# Designing a minibinder against a Polycomb RING finger protein

This site posed a problem of mixed chemistry: hydrophobic helix faces lay beside charged side chains and loops with exposed backbone. A binder had to cover the greasy surface without stranding polar groups, its own or the target's.

The target was Polycomb group RING finger protein 5-B-like: MTSPRKHLVKDFNHFITCYVCKGYLIKPTTVTECLHTFCKSCIVQHFEDSNDCPKCGIQVHETNPREMLRLDNTLEEIIFKLVPGLREKEQQQEIEFWRSRKWKENGEGTLSVLVYP

The starting minibinder, and first lead, was: PSPLEAFYQFLQNGGALSMEQQTRLLRDAAEEIARRLRASGAAAPEEEEVESEEDEELVEVLPELFRFYMELRRQQ

Predicted starting complex, target first:
């Protein structure tokens, strides 16, 4: 058997990667008008200065495209099962995000280690 | 039957499964694929260097699983 071993990963990465950031989907969020899916943070940030889908370019909504977003929990669960350590990476990124915001508010450089027991 | 066998049976034959039942079928199949890939020593699907014929078959199933999910989602 001389099957090419590297072909298979490329064939399905499109289903679990974000077109905007090119990384794995974090909190996969689907645009209901075209069914394209992005990281929640990526599509929310994109909609700050655009009303169009980043992948296909259709106008998602005239004034408030965020209303056309739906979280895809099923896809998120599938991705977490297939990509070891991704849930931990997402949780760590969220902790760093909140710590950064506390740094800005307090100006103290205090760690938020008590988030976990 | 294994979750993968059940998934293939539904793909080939269809049936009267509800949207929730189809979603569960898909989740169970994905979990079985992940378990088998980890047991074979495969790292992540993106870095796949498949060493066995069984691993190649498991990875070839993934596009069909995602295509099925995309169609299921479109019907919602």
């Amino acid at each position: 058997m001389t099957s090419p071993r590297k072909h298979l990963v490329k064939d399905f990465n499109h289903f679990i990667t974000c077109y905007v950031c090119k990384g794995y989907l974090i909190k996969p969020t689907t645009v209901t008008e075209c069914l394209h899916t992005f990281c929640k943070s990526c599509i929310v940030q994109h909609f700050e200065d655009s009303n169009d889908c980043p992948k296909c370019g259709i106008q998602v909504h005239e004034t408030n495209p965020r209303e056309m977003l739906r979280l895809d929990n099923t896809l998120e669960e599938i991705i977490f099962k297939l990509v070891p350590g991704l849930r931990e990476k997402e949780q760590q990124q969220e902790i760093e995000f909140w710590r950064s915001r506390k740094w800005k508010e307090n100006g103290e450089g205090t760690l938020s280690v008590l988030v976990y027991p | 039957p294994s979750p993968l066998e059940a998934f293939y049976q539904f793909l080939q034959n269809g049936g009267a499964l509800s949207m929730e039942q189809q979603t569960r079928l898909l989740r169970d199949a994905a979990e079985e694929i992940a378990r088998r890939l980890r047991a074979s020593g495969a790292a992540a699907p993106e870095e796949e260097e498949v060493e066995s014929e069984e691993d190649e078959e498991l990875v070839e199933v993934l596009p069909e699983l995602f295509r099925f999910y995309m169609e299921l989602r479109r019907q919602q």

All structures here were modeled, so every effect on binding is a prediction rather than a measurement.

## 1. E53L

Binder E53, in helix 3, had no steady target contact. Computed for E53L: much weaker binding. No reliable pose emerged, which the contacts did not explain.

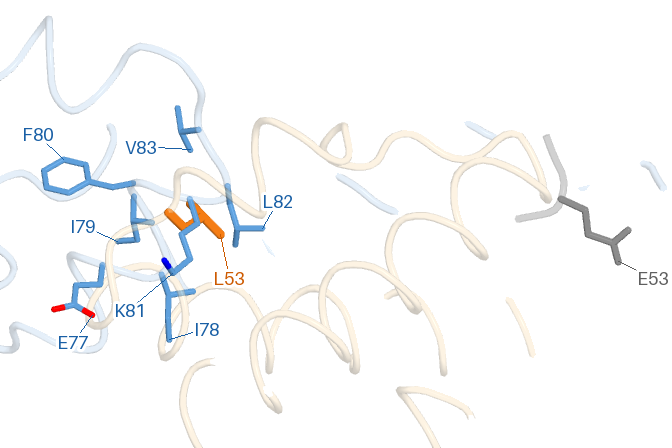
E53L overlaid on the earlier pose with target E77 to V83 (old side chain gray, new orange, target blue). The close-ups each come from a single predicted structure, whose polar contacts are dashed; the text follows the consensus of the predictions, so the two can differ.

## 2. R27W, E60Q, F66Y

In helix 2, binder R27 hydrogen-bonded to target T74 and salt-bridged to E77. In helix 3, E60 touched target L8, while F66 sat against target F12, F15, I16, L75, I78 and L82. The predicted outcome, against the current lead, was a large loss. The pose became uncertain. A hydroxyl in that greasy pocket may have been costly, but no mutation was isolated.

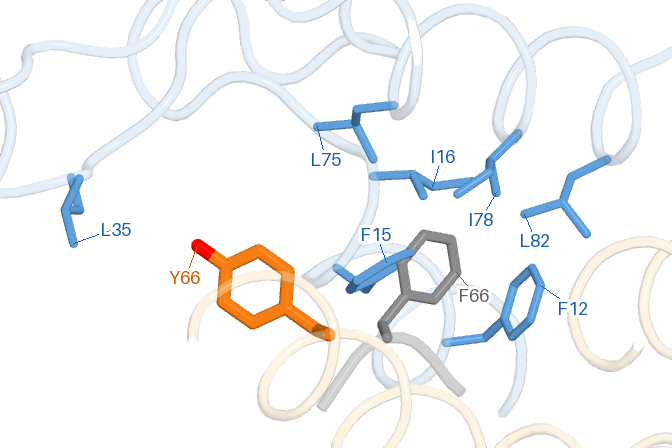
F66Y with target F12, F15, I16, L75, I78 and L82.

## 3. E53Q

This mutant neutralized binder E53, which had no stable partner. The prediction was essentially no shift in binding. Q53 found no partner either, so charge loss alone probably did not explain E53L.

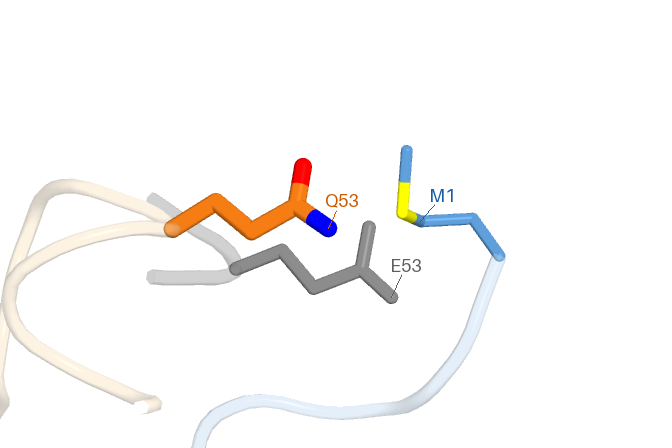
E53Q with target M1.

## 4. R73Y

Binder R73, in helix 3, hydrogen-bonded to target T30, T37 and the L35 backbone, and salt-bridged to D72. R73Y computed as binding far more weakly. The model could not settle on a pose, probably because tyrosine lacked the charge and flexibility to serve that polar cluster.

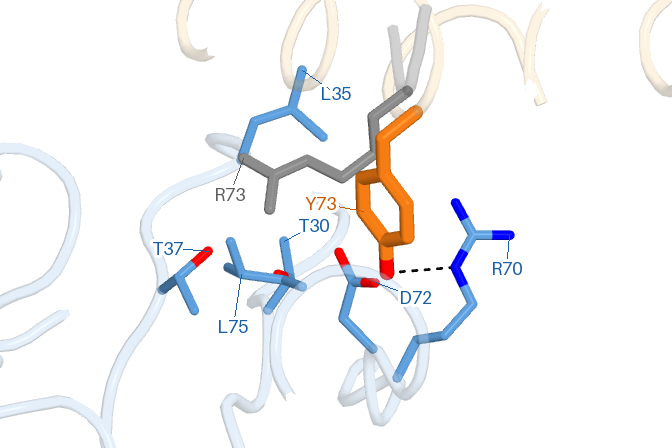
R73Y with target T30, L35, T37 and D72.

## 5. T23K, E46P, P63K

Binder T23 (helix 2) touched target T74, E46 (loop) hydrogen-bonded to target Y24, and P63 (helix 3) rested on target F12. The predicted result was a large gain, making this the current lead. K23 still touched T74, P46 grazed target N13, and K63 lay against target L8, D11 and F12, salt-bridging to D11. That charge pair and relief of a helical proline were plausible contributors, though the mutations were not separated.

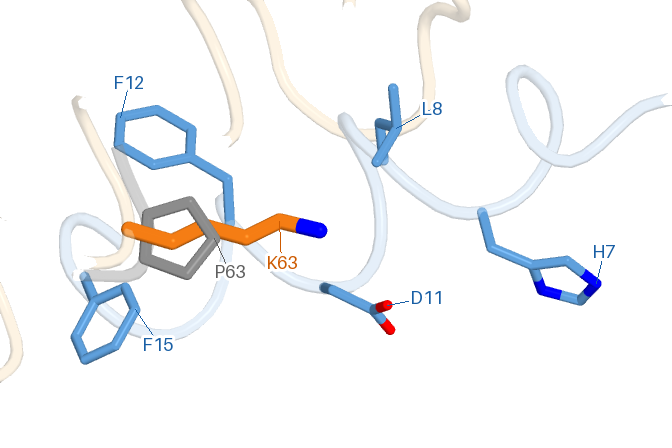
P63K with target L8, D11 and F12.

## 6. E48Q, F66H

Binder loop residue E48 grazed target V9, and F66 filled the hydrophobic pocket. Together, these mutations brought a steep decline in predicted binding. No dependable pose remained. Burying a smaller, polar histidine was a possible cause.

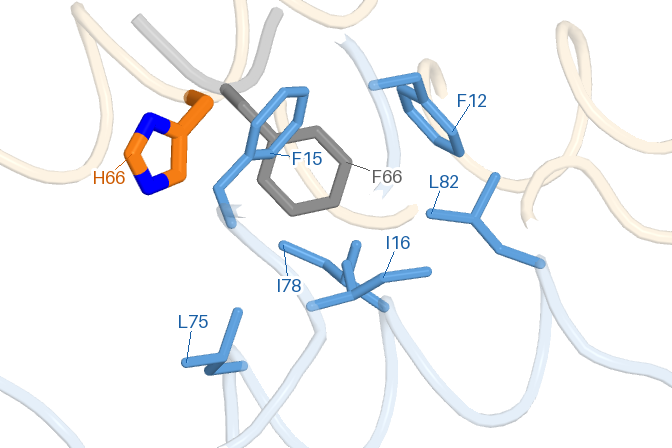
F66H with target F12, F15, I16, L75, I78 and L82.

## 7. E56D

Binder E56, in helix 3, touched target R5 and L8 and salt-bridged to R5. Computed for E56D: weaker binding. D56 kept the salt bridge but lost L8. Shorter reach or aspartate's poorer helix propensity may have mattered.

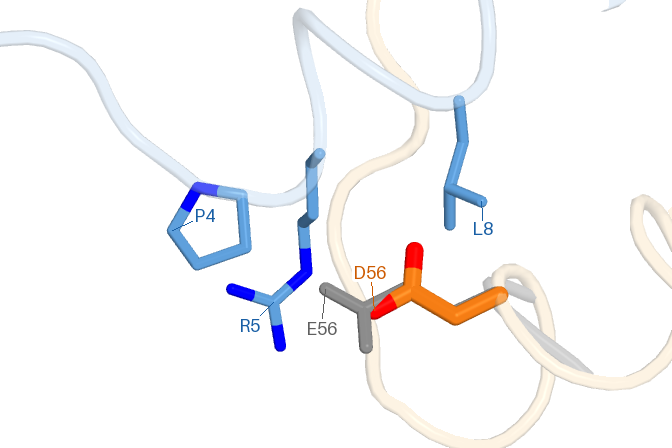
E56D with target R5 and L8.

## 8. A44T, E56Q

Binder loop residue A44 grazed target L82, while E56 paired with target R5. Against the current lead, the modeled outcome was a gain, and both mutations were kept. T44 lightly touched target L82 and P84, and Q56 had no steady contact. The R5 salt bridge therefore looked dispensable, but these contacts did not explain the gain.

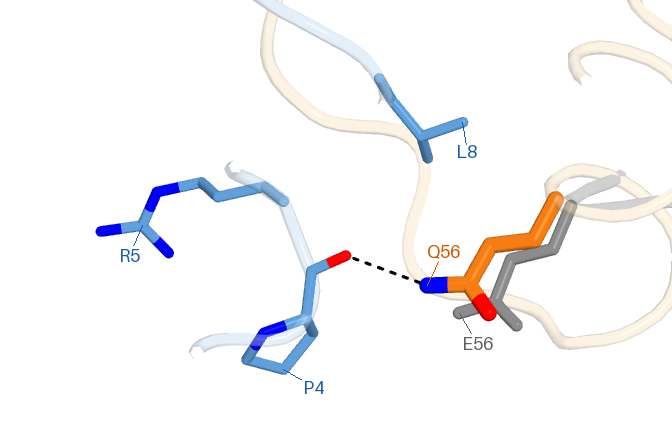
E56Q with target R5 and L8.

## 9. E51R, K63R

Binder E51, in the loop, brushed target R5, and K63 lay against target D11, F12 and F15. Introducing both arginines left predicted binding about level, so neither was kept. R51 had no steady partner. R63 salt-bridged to D11 but left the aromatic rings, perhaps an even trade.

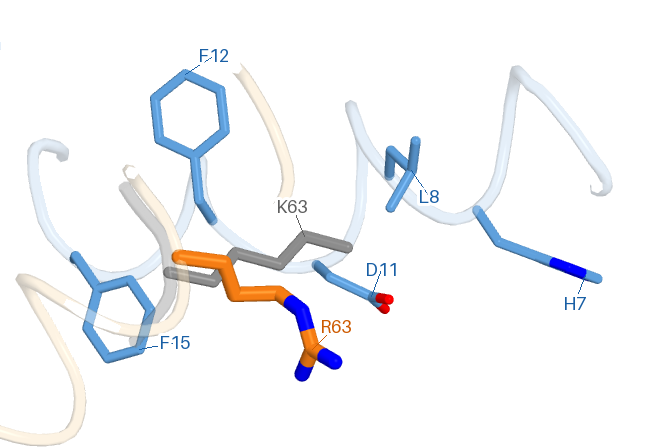
K63R with target D11, F12 and F15.

## 10. E31P, Q56S, L62I

Binder E31 (helix 2) salt-bridged to target K81. In helix 3, Q56 had no steady contact and L62 rested on target F12 and L82. The computed result was much weaker binding, with no trustworthy pose. Proline could have disrupted helix 2, though the other mutations could not be excluded.

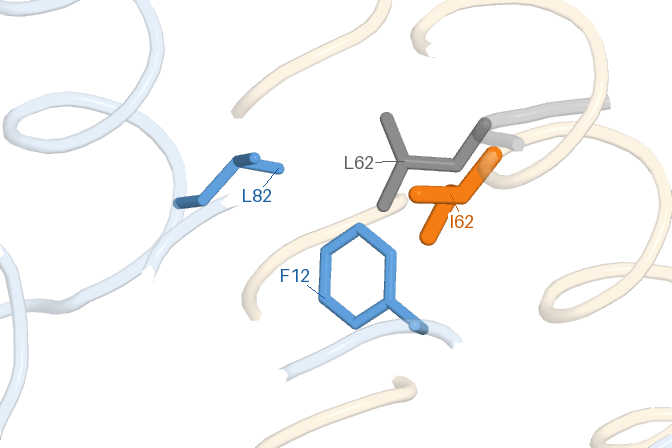
L62I with target F12 and L82.

## 11. L26F

Binder L26, in helix 2, only skimmed target I78. The predicted outcome for L26F was a wash, and the current lead stood. F26 reached target T74 and I78, and backbone bonds appeared along the binder loop, but binder K23 lost T74. More contact did not mean a better prediction.

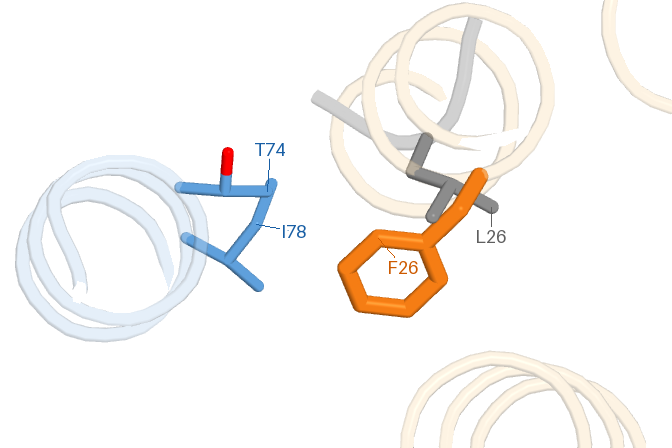
L26F with target T74 and I78.

## 12. A34P

Binder A34, in helix 2, lightly touched target K81 and L82. A34P brought a sharp drop in modeled binding. P34 sat against L82, but binder R38 lost its hydrogen bond to the K81 backbone. Proline lacks an amide hydrogen and probably distorted the helix.

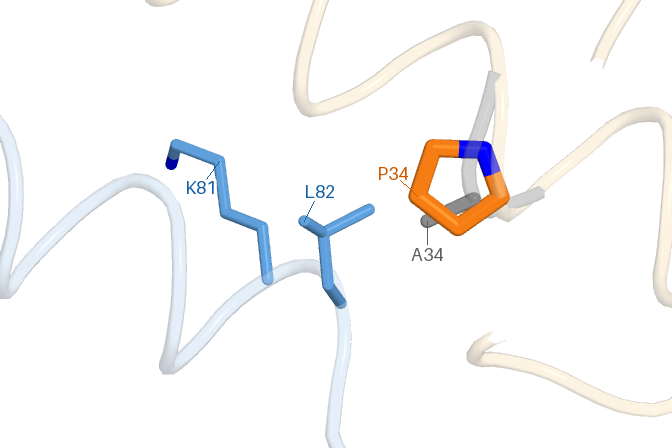
A34P with target K81 and L82.

## 13. K63R, R73K

Binder K63 touched target D11, F12 and F15, while R73 engaged the polar cluster around target D72. Computed for this swap: roughly unaltered binding, so it was not adopted. R63 made only glancing contacts. K73 lost the target L35 backbone bond but held T30, T37 and D72, suggesting that a flexible cation was what this position needed.

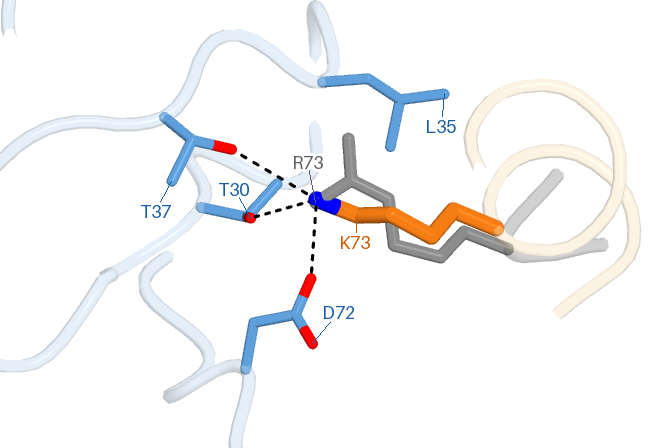
R73K with target T30, L35, T37 and D72.

## 14. E48Q

Binder loop residue E48 made only slight contact with target V9. The predicted outcome was a gain, and this became the current lead. Q48 paired backbone to backbone with V9, as did binder V50 with target H7. Removing a charge from this acidic loop may have helped it settle, although similar bonds had accompanied L26F without benefit. The result also pointed to F66H as mutant 6's likely problem.

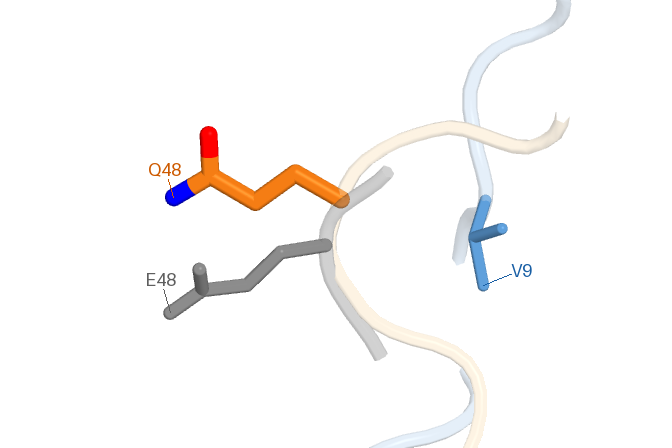
E48Q with target V9.

## 15. E49Q, L62I

Binder loop residue E49 touched target K6 and L8, salt-bridging to K6, and L62 rested on target F12 and L82. The pair produced a large decline in predicted binding. Q49 only grazed K6, and I62 kept both partners. Binder R38 and T44 lost their bonds to the target K81 and L82 backbone. Either the missing charge or isoleucine's branching could have been responsible.

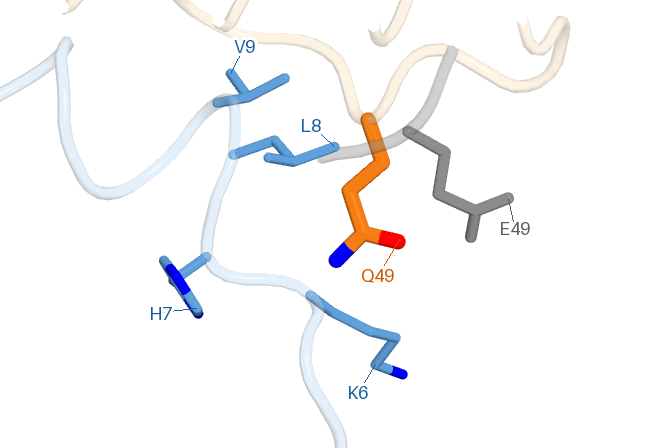
E49Q with target K6 and L8.

## 16. E31L, V50I, E53H

Binder E31 salt-bridged to target K81, while V50 and E53 made backbone-mediated hydrogen bonds to target H7. This mutant computed as binding much more weakly. L31 touched K81 without pairing its charge, I50 leaned on target V9, and H53 had no steady partner. Those lost polar contacts plausibly mattered, but their shares were unknown.

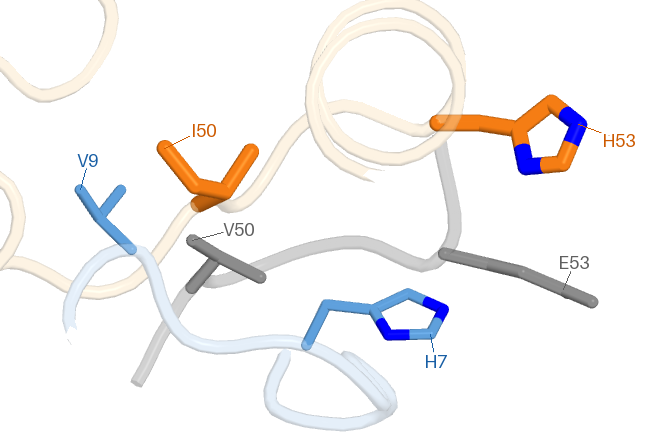
V50I and E53H with target H7 and V9.

## 17. A30L

Binder A30, in helix 2, sat against target I78. Relative to the current lead, A30L was a large predicted loss. L30 still touched I78, but the loop's backbone pairing with target H7 and V9 vanished. The extra bulk probably shifted the binder.

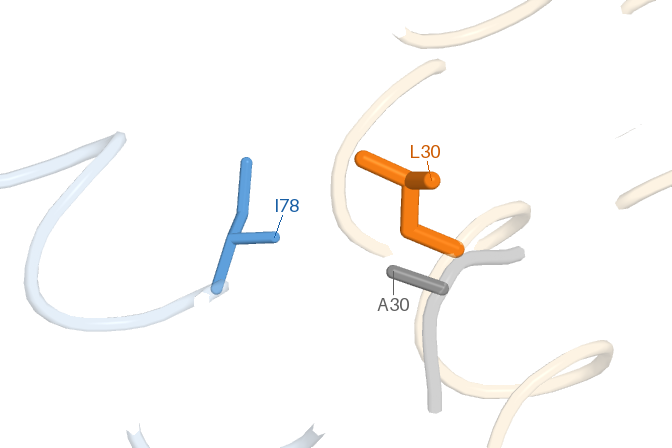
A30L with target I78.

## 18. K63R

Binder K63 hydrogen-bonded to the target K10 backbone and lay against target D11, F12 and F15. Introduced alone, K63R gave a decline in modeled binding. R63 touched target L8 and F12 instead, and binder Q48 lost its V9 bond. Lysine seemed to fit this lead better, though arginine had been tolerated in earlier combinations.

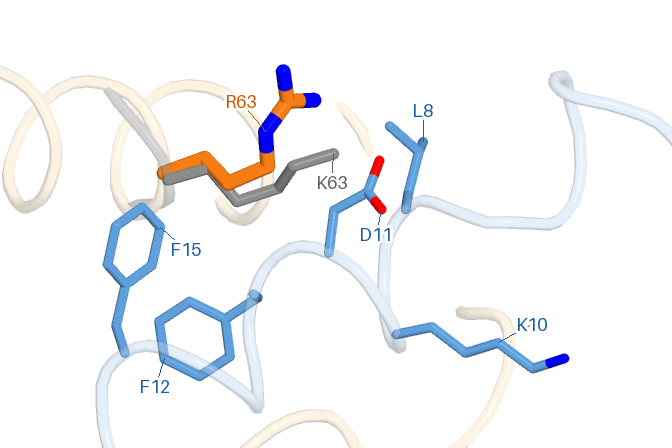
K63R with target K10, D11, F12 and F15.

## 19. L62E

Binder L62 covered target F12 and L82. Computed for L62E: far weaker binding. E62 hydrogen-bonded to target N13 and still touched L82, but left F12. A hydrogen bond probably could not repay placing a carboxylate on hydrophobic surface.

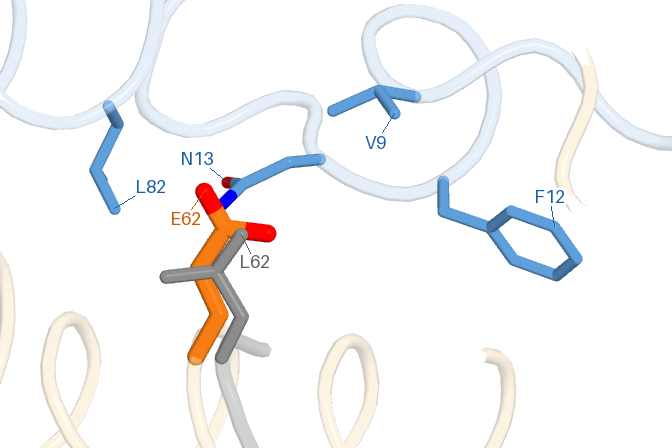
L62E with target F12, N13 and L82.

## What this target wants

Mutant 14 was best overall, carrying T23K, A44T, E46P, E48Q, E56Q and P63K. It had a confidently modeled interface and much better predicted binding than the start.

Its sequence was: PSPLEAFYQFLQNGGALSMEQQKRLLRDAAEEIARRLRASGAATPPEQEVESEEDQELVEVLKELFRFYMELRRQQ

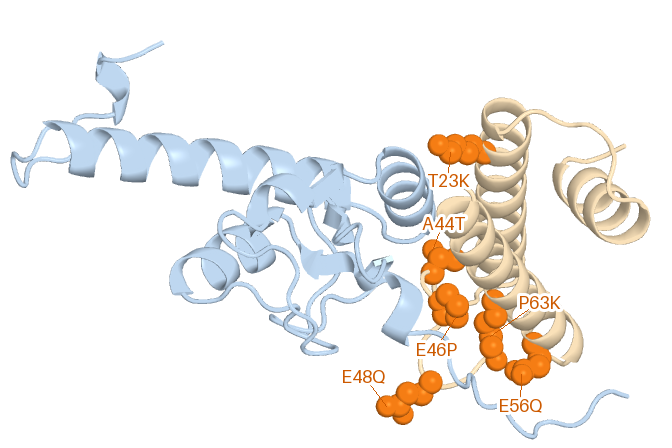
The final complex, target pale blue and binder pale orange, with mutated side chains as orange spheres.

The predictions favored a hydrophobic center: binder F66 in the pocket around target F12, F15 and I78, L62 over target F12 and L82, and a small A30 against I78. Around it, they favored arginine or lysine at binder 73 for target D72, T30 and T37, and lysine at 63 near target D11. The loop did best with neutral Q48 and its backbone paired to target H7 and V9. Binder E31 and E49, facing target K81 and K6, looked worth keeping, although they were only changed in combinations.

The predictions disfavored prolines inside helix 2, bulk at binder 30, leucine at 53, aspartate at 56, charge at 62, tyrosine at 73 and, less certainly, polar rings at 66.